Target, a bacterial SCP orthologue domain-containing protein from Actinomycetota: MSPAHNNSDSVSKALDALDAGTQPDRTVLRDAVRALLTELSGRAPGRSVEVRIPPFGAIQCVPGPRHTRGTPPNVVETDPVTWLLVATGRLAWAEAVADGRLRASGIRTDLSEFLPLTPE

Starting binder, a nanobody (VHH): QVQLVESGGGLVQPGGSLRLSCAASGFTGLPIGMGWYRQAPGKQRELVARFDLSGFIIYADSVKGRFTISGDNAKNTVYLQMNSLKPEDTAVYYCNAVTYSRRAKSRVISYWGQGTQVTVSS

The predicted pose of the binder on its target:
């Protein structure tokens, strides 16, 4: 078996649990969150935006200049379930931001152009 | 029918405390988060505190260490204990709940209470 885990397996299992009206197992949710973060960093490689999904992980992404000293950092932060839903197209990016479930602070932290990361 | 009923707002002096409560009922989808937002006059609504299905809690930086969110999943109730209140905390505080259902027209639905006024004034 390859060392890289197939993100569609964990993501599909997490979505199946939510779709059945149940909480995904913690390990399945962790793996799905991390797989989607890895996919984002591959699609938009760079270090200009940090995406944080505590407690399961964080990555840097998006081409462009690094954070300049004396300016606010570019950060996207949300919880694992919100990340799962946004990254898979079940919740619109703009809706998550408007409702305060996803925090996007700093310049050019709108990542909607890279989403969804998986087909539904 | 979904109902979110807030209570506990009022007028308090700086340095005082208030405890907000929100009782939720009538959900048909999976509850994936509950919390509190606030809106001061002339400002956009902002997150104060929420927890999600996984039990993780997020606080706004401006309230960390002073406010505590807690919940009782058996009663579908969420509380906000607000200590060391400042005039800047003056706002309408709204309870929020979010549900997920694959089969709904909108898969994620956000519900809001009517709001409860908190006024911090000397």
């Amino acid at each position: 078996m390859s060392p890289a885990h197939n993100n569609s397996d964990s993501v599909s299992k997490a979505l199946d649990a939510l779709d059945a009206g149940t909480q995904p197992d913690r390990t399945v949710l962790r793996d799905a969150v991390r797989a989607l973060l890895t996919e984002l960093s591959g699609r938009a490689p760079g270090r200009s935006v940090e995406v944080r999904i505590p407690p399961f992980g964080a990555i840097q992404c998006v081409p462009g200049p690094r954070h300049t000293r004396g300016t606010p950092p570019n950060v996207v932060e949300t919880d694992p379930v919100t990340w799962l839903l946004v990254a898979t197209g079940r919740l619109a990016w703009a809706e998550a931001v408007a409702d305060g479930r996803l925090r996007a602070s700093g310049i050019r932290t709108d990542l909607s152009e890279f989403l969804p990361l998986t087909p539904e | 029918q979904v109902q979110l009923v807030e209570s506990g707002g009022g007028l308090v002096q700086p340095g005082g405390s208030l405890r907000l409560s929100c009782a939720a009922s009538g959900f048909t989808g999976l509850p994936i988060g509950m919390g509190w937002y606030r809106q001061a006059p002339g400002k956009q609504r902002e997150l104060v505190a929420r927890f999600d299905l996984s039990g993780f809690i997020i606080y706004a930086d401006s309230v960390k260490g002073r406010f505590t969110i807690s919940g009782d999943n058996a009663k579908n109730t969420v509380y906000l204990q607000m200590n060391s209140l400042k005039p800047e905390d003056t706002a309408v505080y709204y309870c929020n709940a979010v549900t997920y259902s694959r089969r709904a027209k909108s898969r994620v639905i956000s519900y809001w209470g009517q709001g409860t006024q908190v006024t911090v004034s000397s």

The site combined nonpolar surface on the target (L18, V81, L85, L91) with charged residues (D19, D79, R90, D99, R101, E120). The nanobody met it with all three CDRs and framework Y37. Numbering is sequential along each chain, with no antibody scheme. All structures and binding outcomes here were predicted computationally, and none was measured. Each mutant was made from and compared with the template, the best design up to that point.

L30E/Y100R was predicted to destabilize the complex severely. In the template, CDR1 L30 lay against target L18 and G21, while CDR3 Y100 packed on target L18, D19, L85 and R90 and hydrogen-bonded to D19 and R90. The mutant could not be placed reliably. Charges probably suited these partly nonpolar surfaces poorly, though either mutation could have been responsible.

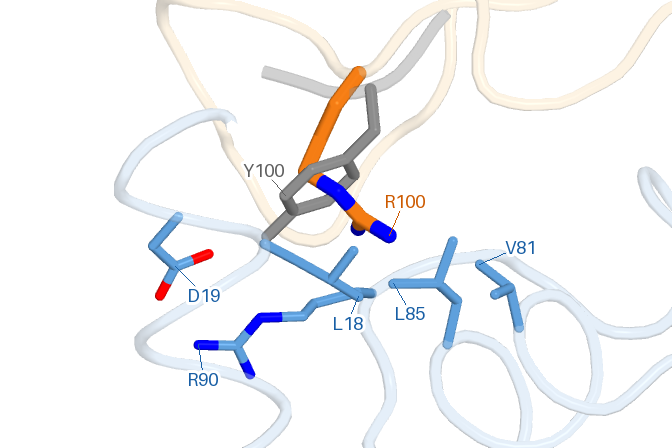
Y100R laid onto the template's pose near target L18, D19, L85 and R90, with the old side chain gray, the new one orange and target residues blue. In every panel, a dashed line is a polar contact in that particular model; the description keeps to bonds found in a majority of the models.

With R50L/V108L, predicted binding was much weaker. CDR2 R50 had formed a salt bridge with target D79 and hydrogen bonds to the backbone of target G100 and R101. Leucine can do neither and kept only the packing on R101. CDR3 residue 108 touched target L91 before and after, so position 50 seemed the likelier cause.

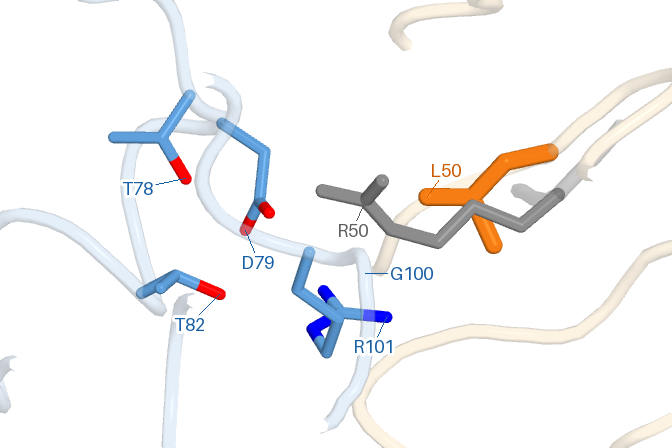
R50L beside target D79, G100 and R101.

L53I was predicted to be neutral. In CDR2, isoleucine kept the packing on target Q23 and gained a backbone hydrogen bond to it but lost contact with target V81, perhaps an even trade.

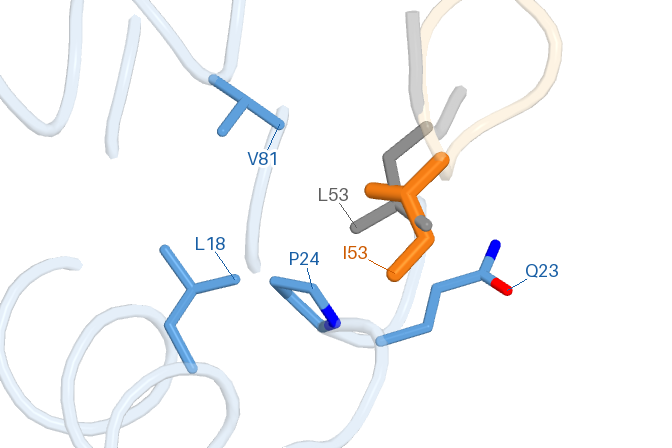
L53I near target Q23 and V81.

The modelled interaction got weaker with L30S/I58V. The small, polar serine gave up leucine's packing on target L18 and G21. CDR2 I58 had only grazed target D79 and R103, and valine made no stable contact. The loss at position 30 probably mattered more.

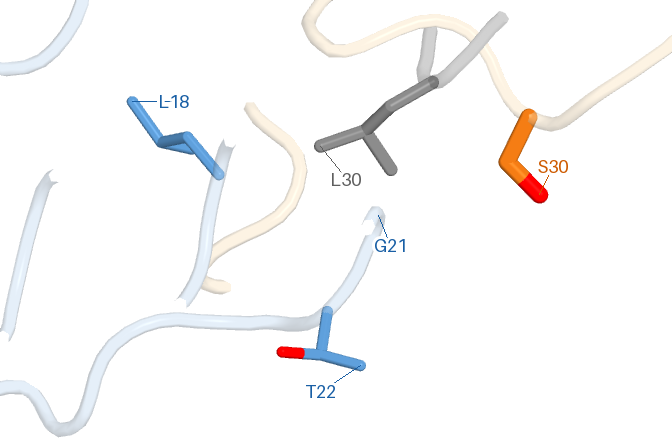
L30S next to target L18, G21 and T22.

S110A left predicted binding about the same. Both side chains only brushed target D99, suggesting that this CDR3 serine's hydroxyl had contributed little.

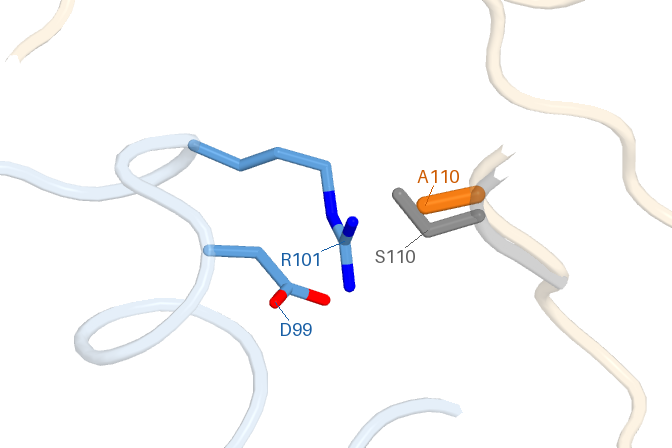
S110A near target D99 and R101.

S110T was predicted to be neutral. Threonine turned the marginal contact with target D99 into a hydrogen bond, but this brought no evident gain.

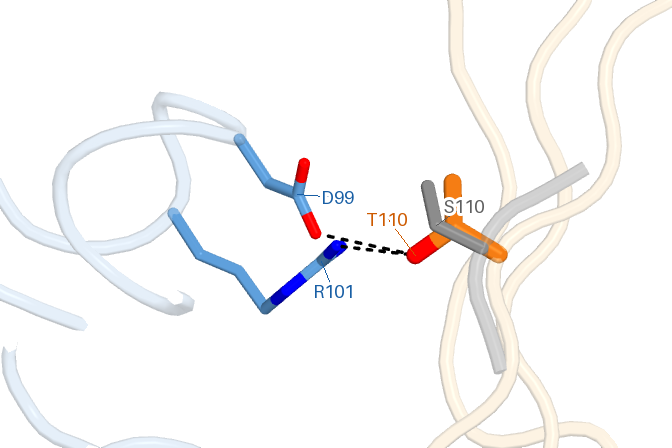
S110T beside target D99 and R101.

L30Y/F56Y was predicted to impair binding. In CDR2, tyrosine 56 packed on target P54, P55 and P80, where phenylalanine had just skimmed the first two. Tyrosine 30, however, lost leucine's hold on target L18 and G21, which may have outweighed the new packing.

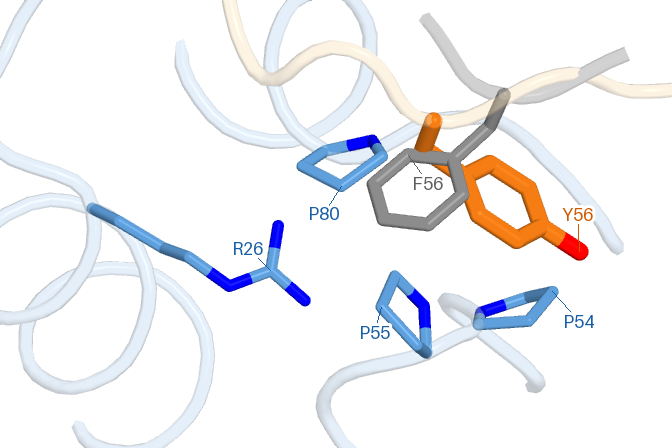
F56Y among target R26, P54, P55 and P80.

For R50D, predicted binding was far weaker, and no dependable pose emerged. The mutation removed the salt bridge partner of target D79 and put a negative charge in its place, probably turning attraction into repulsion.

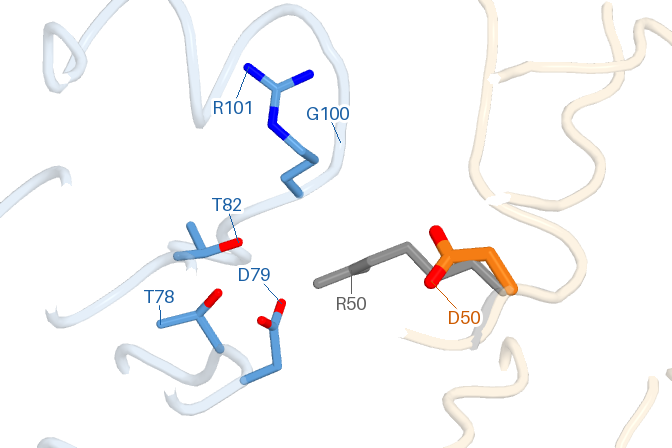
R50D laid onto the template's pose near target D79, G100 and R101.

I58D was predicted to stabilize the complex, and the mutant became the template. Where isoleucine had made only glancing contacts, aspartate formed a salt bridge with target R103, a plausible source of the gain. The interface also rearranged. Binder S54 came to pack on target F56, binder Y37 lost its hydrogen bond to the target D99 backbone, and binder R50 lost its bonds to target D79 and R101.

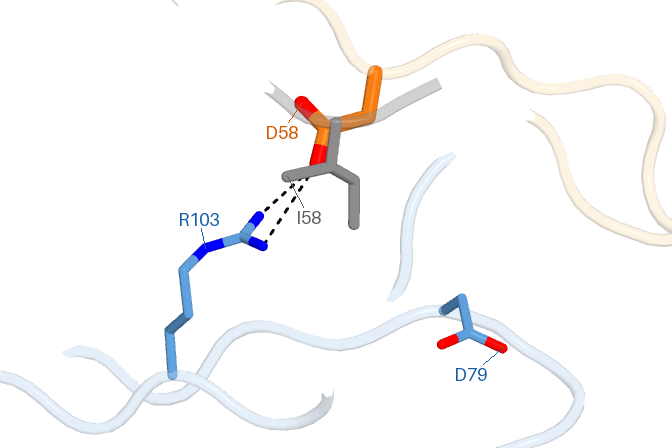
I58D next to target D79 and R103.

L53I, now on the I58D template, was predicted to be deleterious. Leucine here already made the backbone hydrogen bond to target Q23, so isoleucine lost the V81 packing with no local compensation. That may explain the difference from its earlier result. Binder R50 regained its salt bridge with target D79, but binder R107 lost one with target E120.

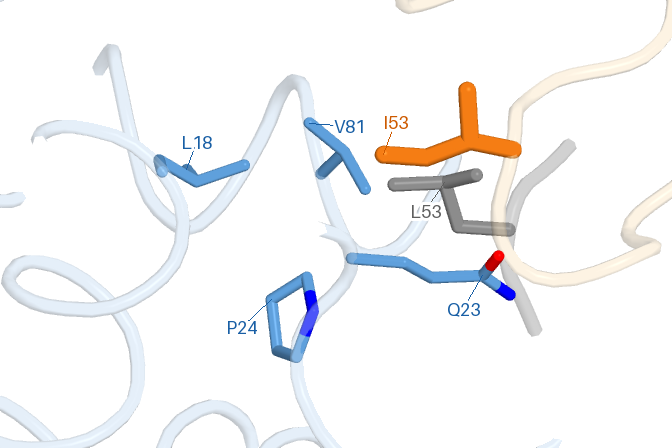
L53I on the I58D template, near target Q23 and V81.

R50K/S110N was predicted to improve binding, and both mutations joined I58D in the template. Binder R50 had by then been sitting near the like charge of target R103, whereas lysine made no stable contact. Asparagine 110 hydrogen-bonded to target D99, which serine had not reached in this template. Relief of repulsion, the new bond or both may have helped, but neither mutation was tested alone.

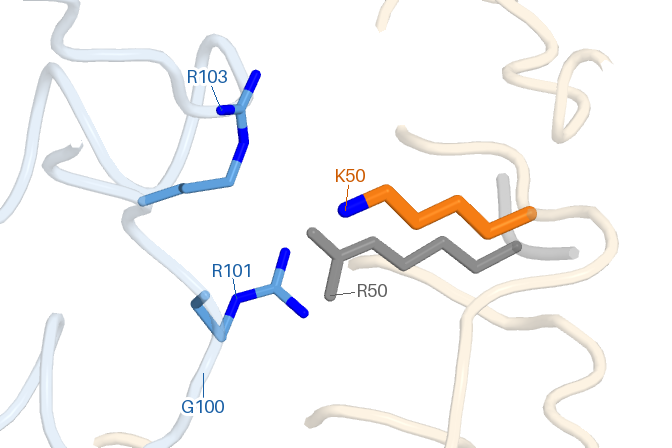
R50K near target G100, R101 and R103.

K105P was predicted to destabilize the complex markedly. Neither residue made steady contact with the target, yet the pose shifted. Binder L53 lost its hydrogen bond to target Q23, and binder R102 its salt bridge with target E120. Proline restricts the backbone and may have reshaped CDR3.

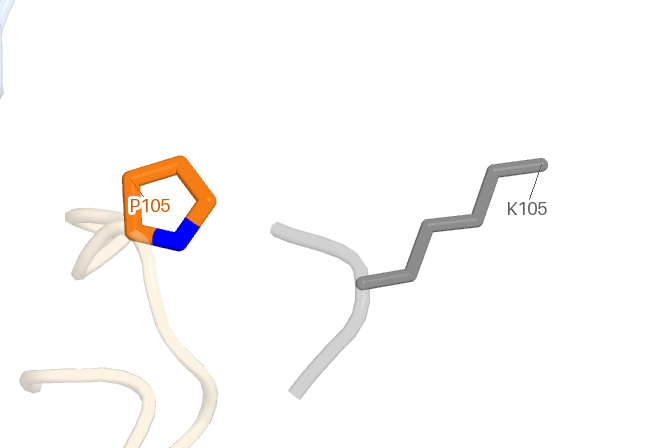
K105P, with the old binder laid onto the new pose and no target residue close enough to draw.

L30P made the modelled interaction much weaker. Leucine had covered target L18, G21 and T22, while proline only grazed G21. This single mutation supported the inference from the double mutants that leucine's packing here was important, though proline may also have distorted CDR1.

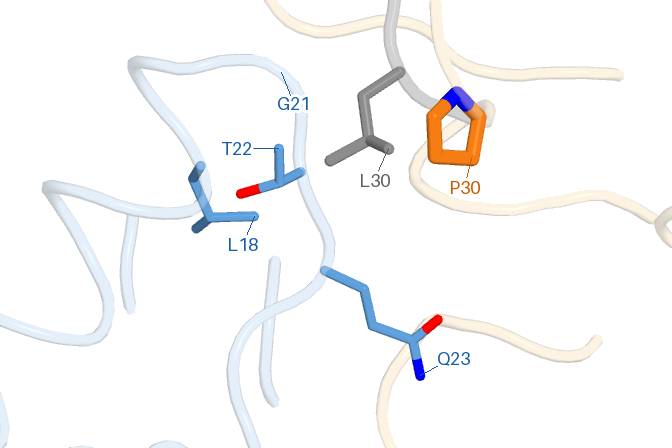
L30P beside target L18, G21, T22 and Q23.

P31I had no appreciable effect on predicted binding. Although next to binder L30, neither proline nor isoleucine at this position engaged the target.

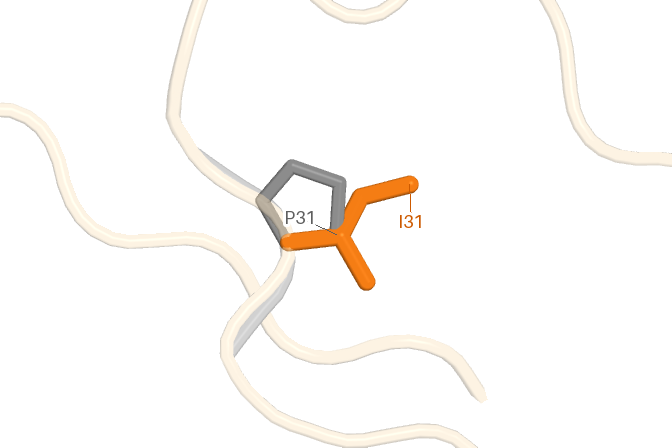
P31I, with no target residue close enough to draw.

With L53I/R107P, predicted binding was weaker. Isoleucine 53 this time kept the contacts with target Q23 and V81 and added L29. CDR3 R107 had packed on target R90, hydrogen-bonded to its backbone and formed a salt bridge with target E120, whereas proline barely reached R90. The bridge from binder R102 to E120 also went. These losses pointed to position 107, despite a new hydrogen bond from binder S106 to target E95.

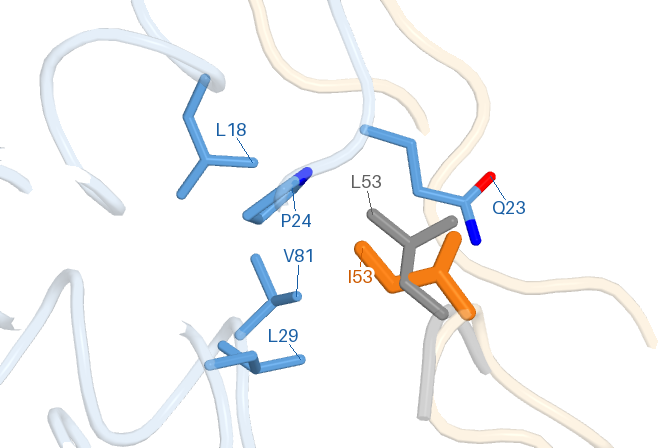
L53I near target Q23, L29 and V81.

Y100H was predicted to impair binding. Histidine still packed on target L18 and hydrogen-bonded to target D19, and it added a bond to the L18 backbone, but it did not reach target L85. The pose shifted, taking binder L30 off target L18 and T22, and binder I32 off target V81. Tyrosine's larger, less polar ring probably helped seat the nanobody on this patch.

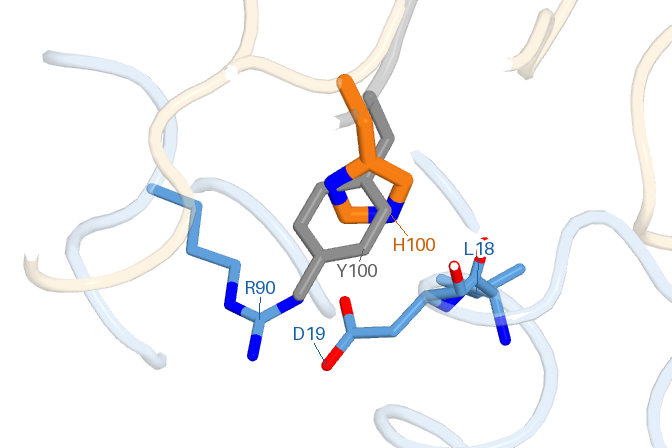
Y100H near target L18, D19 and R90, with the old binder laid onto the new pose.

R107Y was predicted to be strongly deleterious. Tyrosine kept the packing on target R90 but lost the hydrogen bond to its backbone and the salt bridge with target E120. Binder R102 also lost its bridge to E120, and binder L30 left target L18. Bulk alone apparently could not replace arginine's charge and hydrogen bonding.

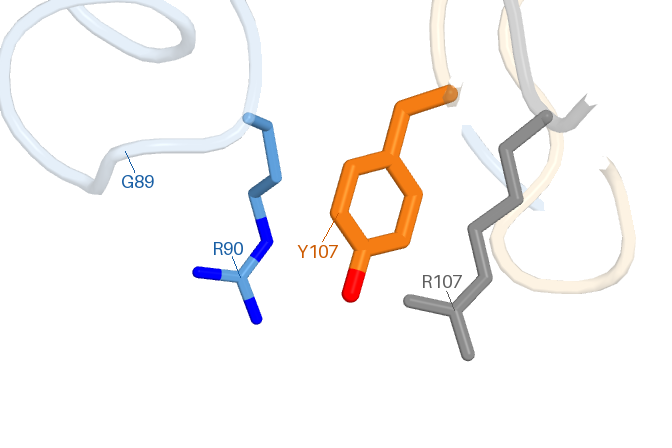
R107Y near target G89 and R90, with the old binder laid onto the new pose.

The best design overall was R50K/I58D/S110N, with a confidently modelled interface and much stronger predicted binding than the start.

Its sequence: QVQLVESGGGLVQPGGSLRLSCAASGFTGLPIGMGWYRQAPGKQRELVAKFDLSGFIDYADSVKGRFTISGDNAKNTVYLQMNSLKPEDTAVYYCNAVTYSRRAKSRVINYWGQGTQVTVSS

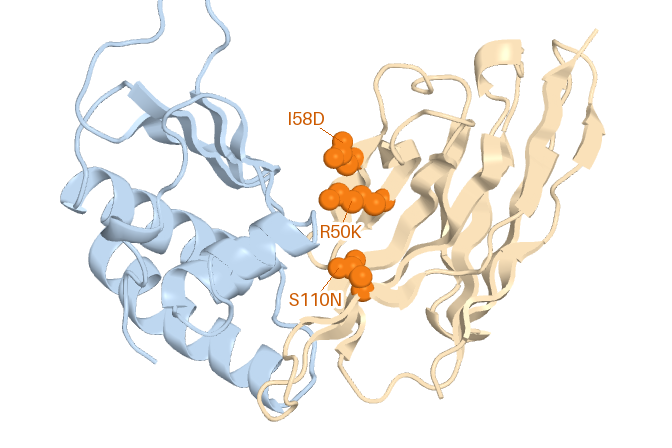
The whole final complex, with the target pale blue, the binder pale orange and side chains that differ from the start as orange spheres.

The predictions favored a binder that covered the target's nonpolar patch, with leucine at 30 against L18, G21 and T22, tyrosine at 100 spanning L18 and L85 and bonding to D19, and leucine at 53 against Q23 and V81. They also favored arginine at 107 to engage the target R90 backbone and E120. Binder R102 bridged target D19 and E120, and binder I32, V98 and V108 packed on target V81, R101 and L91 respectively, but none of these was varied alone.

Aspartate was preferred to isoleucine at binder position 58, although in the final model it lay near the like charge of target E77 and no longer bridged target R103. With it in place, the predictions favored lysine at 50 together with asparagine at 110, the latter bonding to target D99. Positions 31 and 110 tolerated the single changes tried. The changes to avoid were those that removed the packing at 30, shrank the ring at 100, took away the positive charge at 50 or 107, or put proline at 105.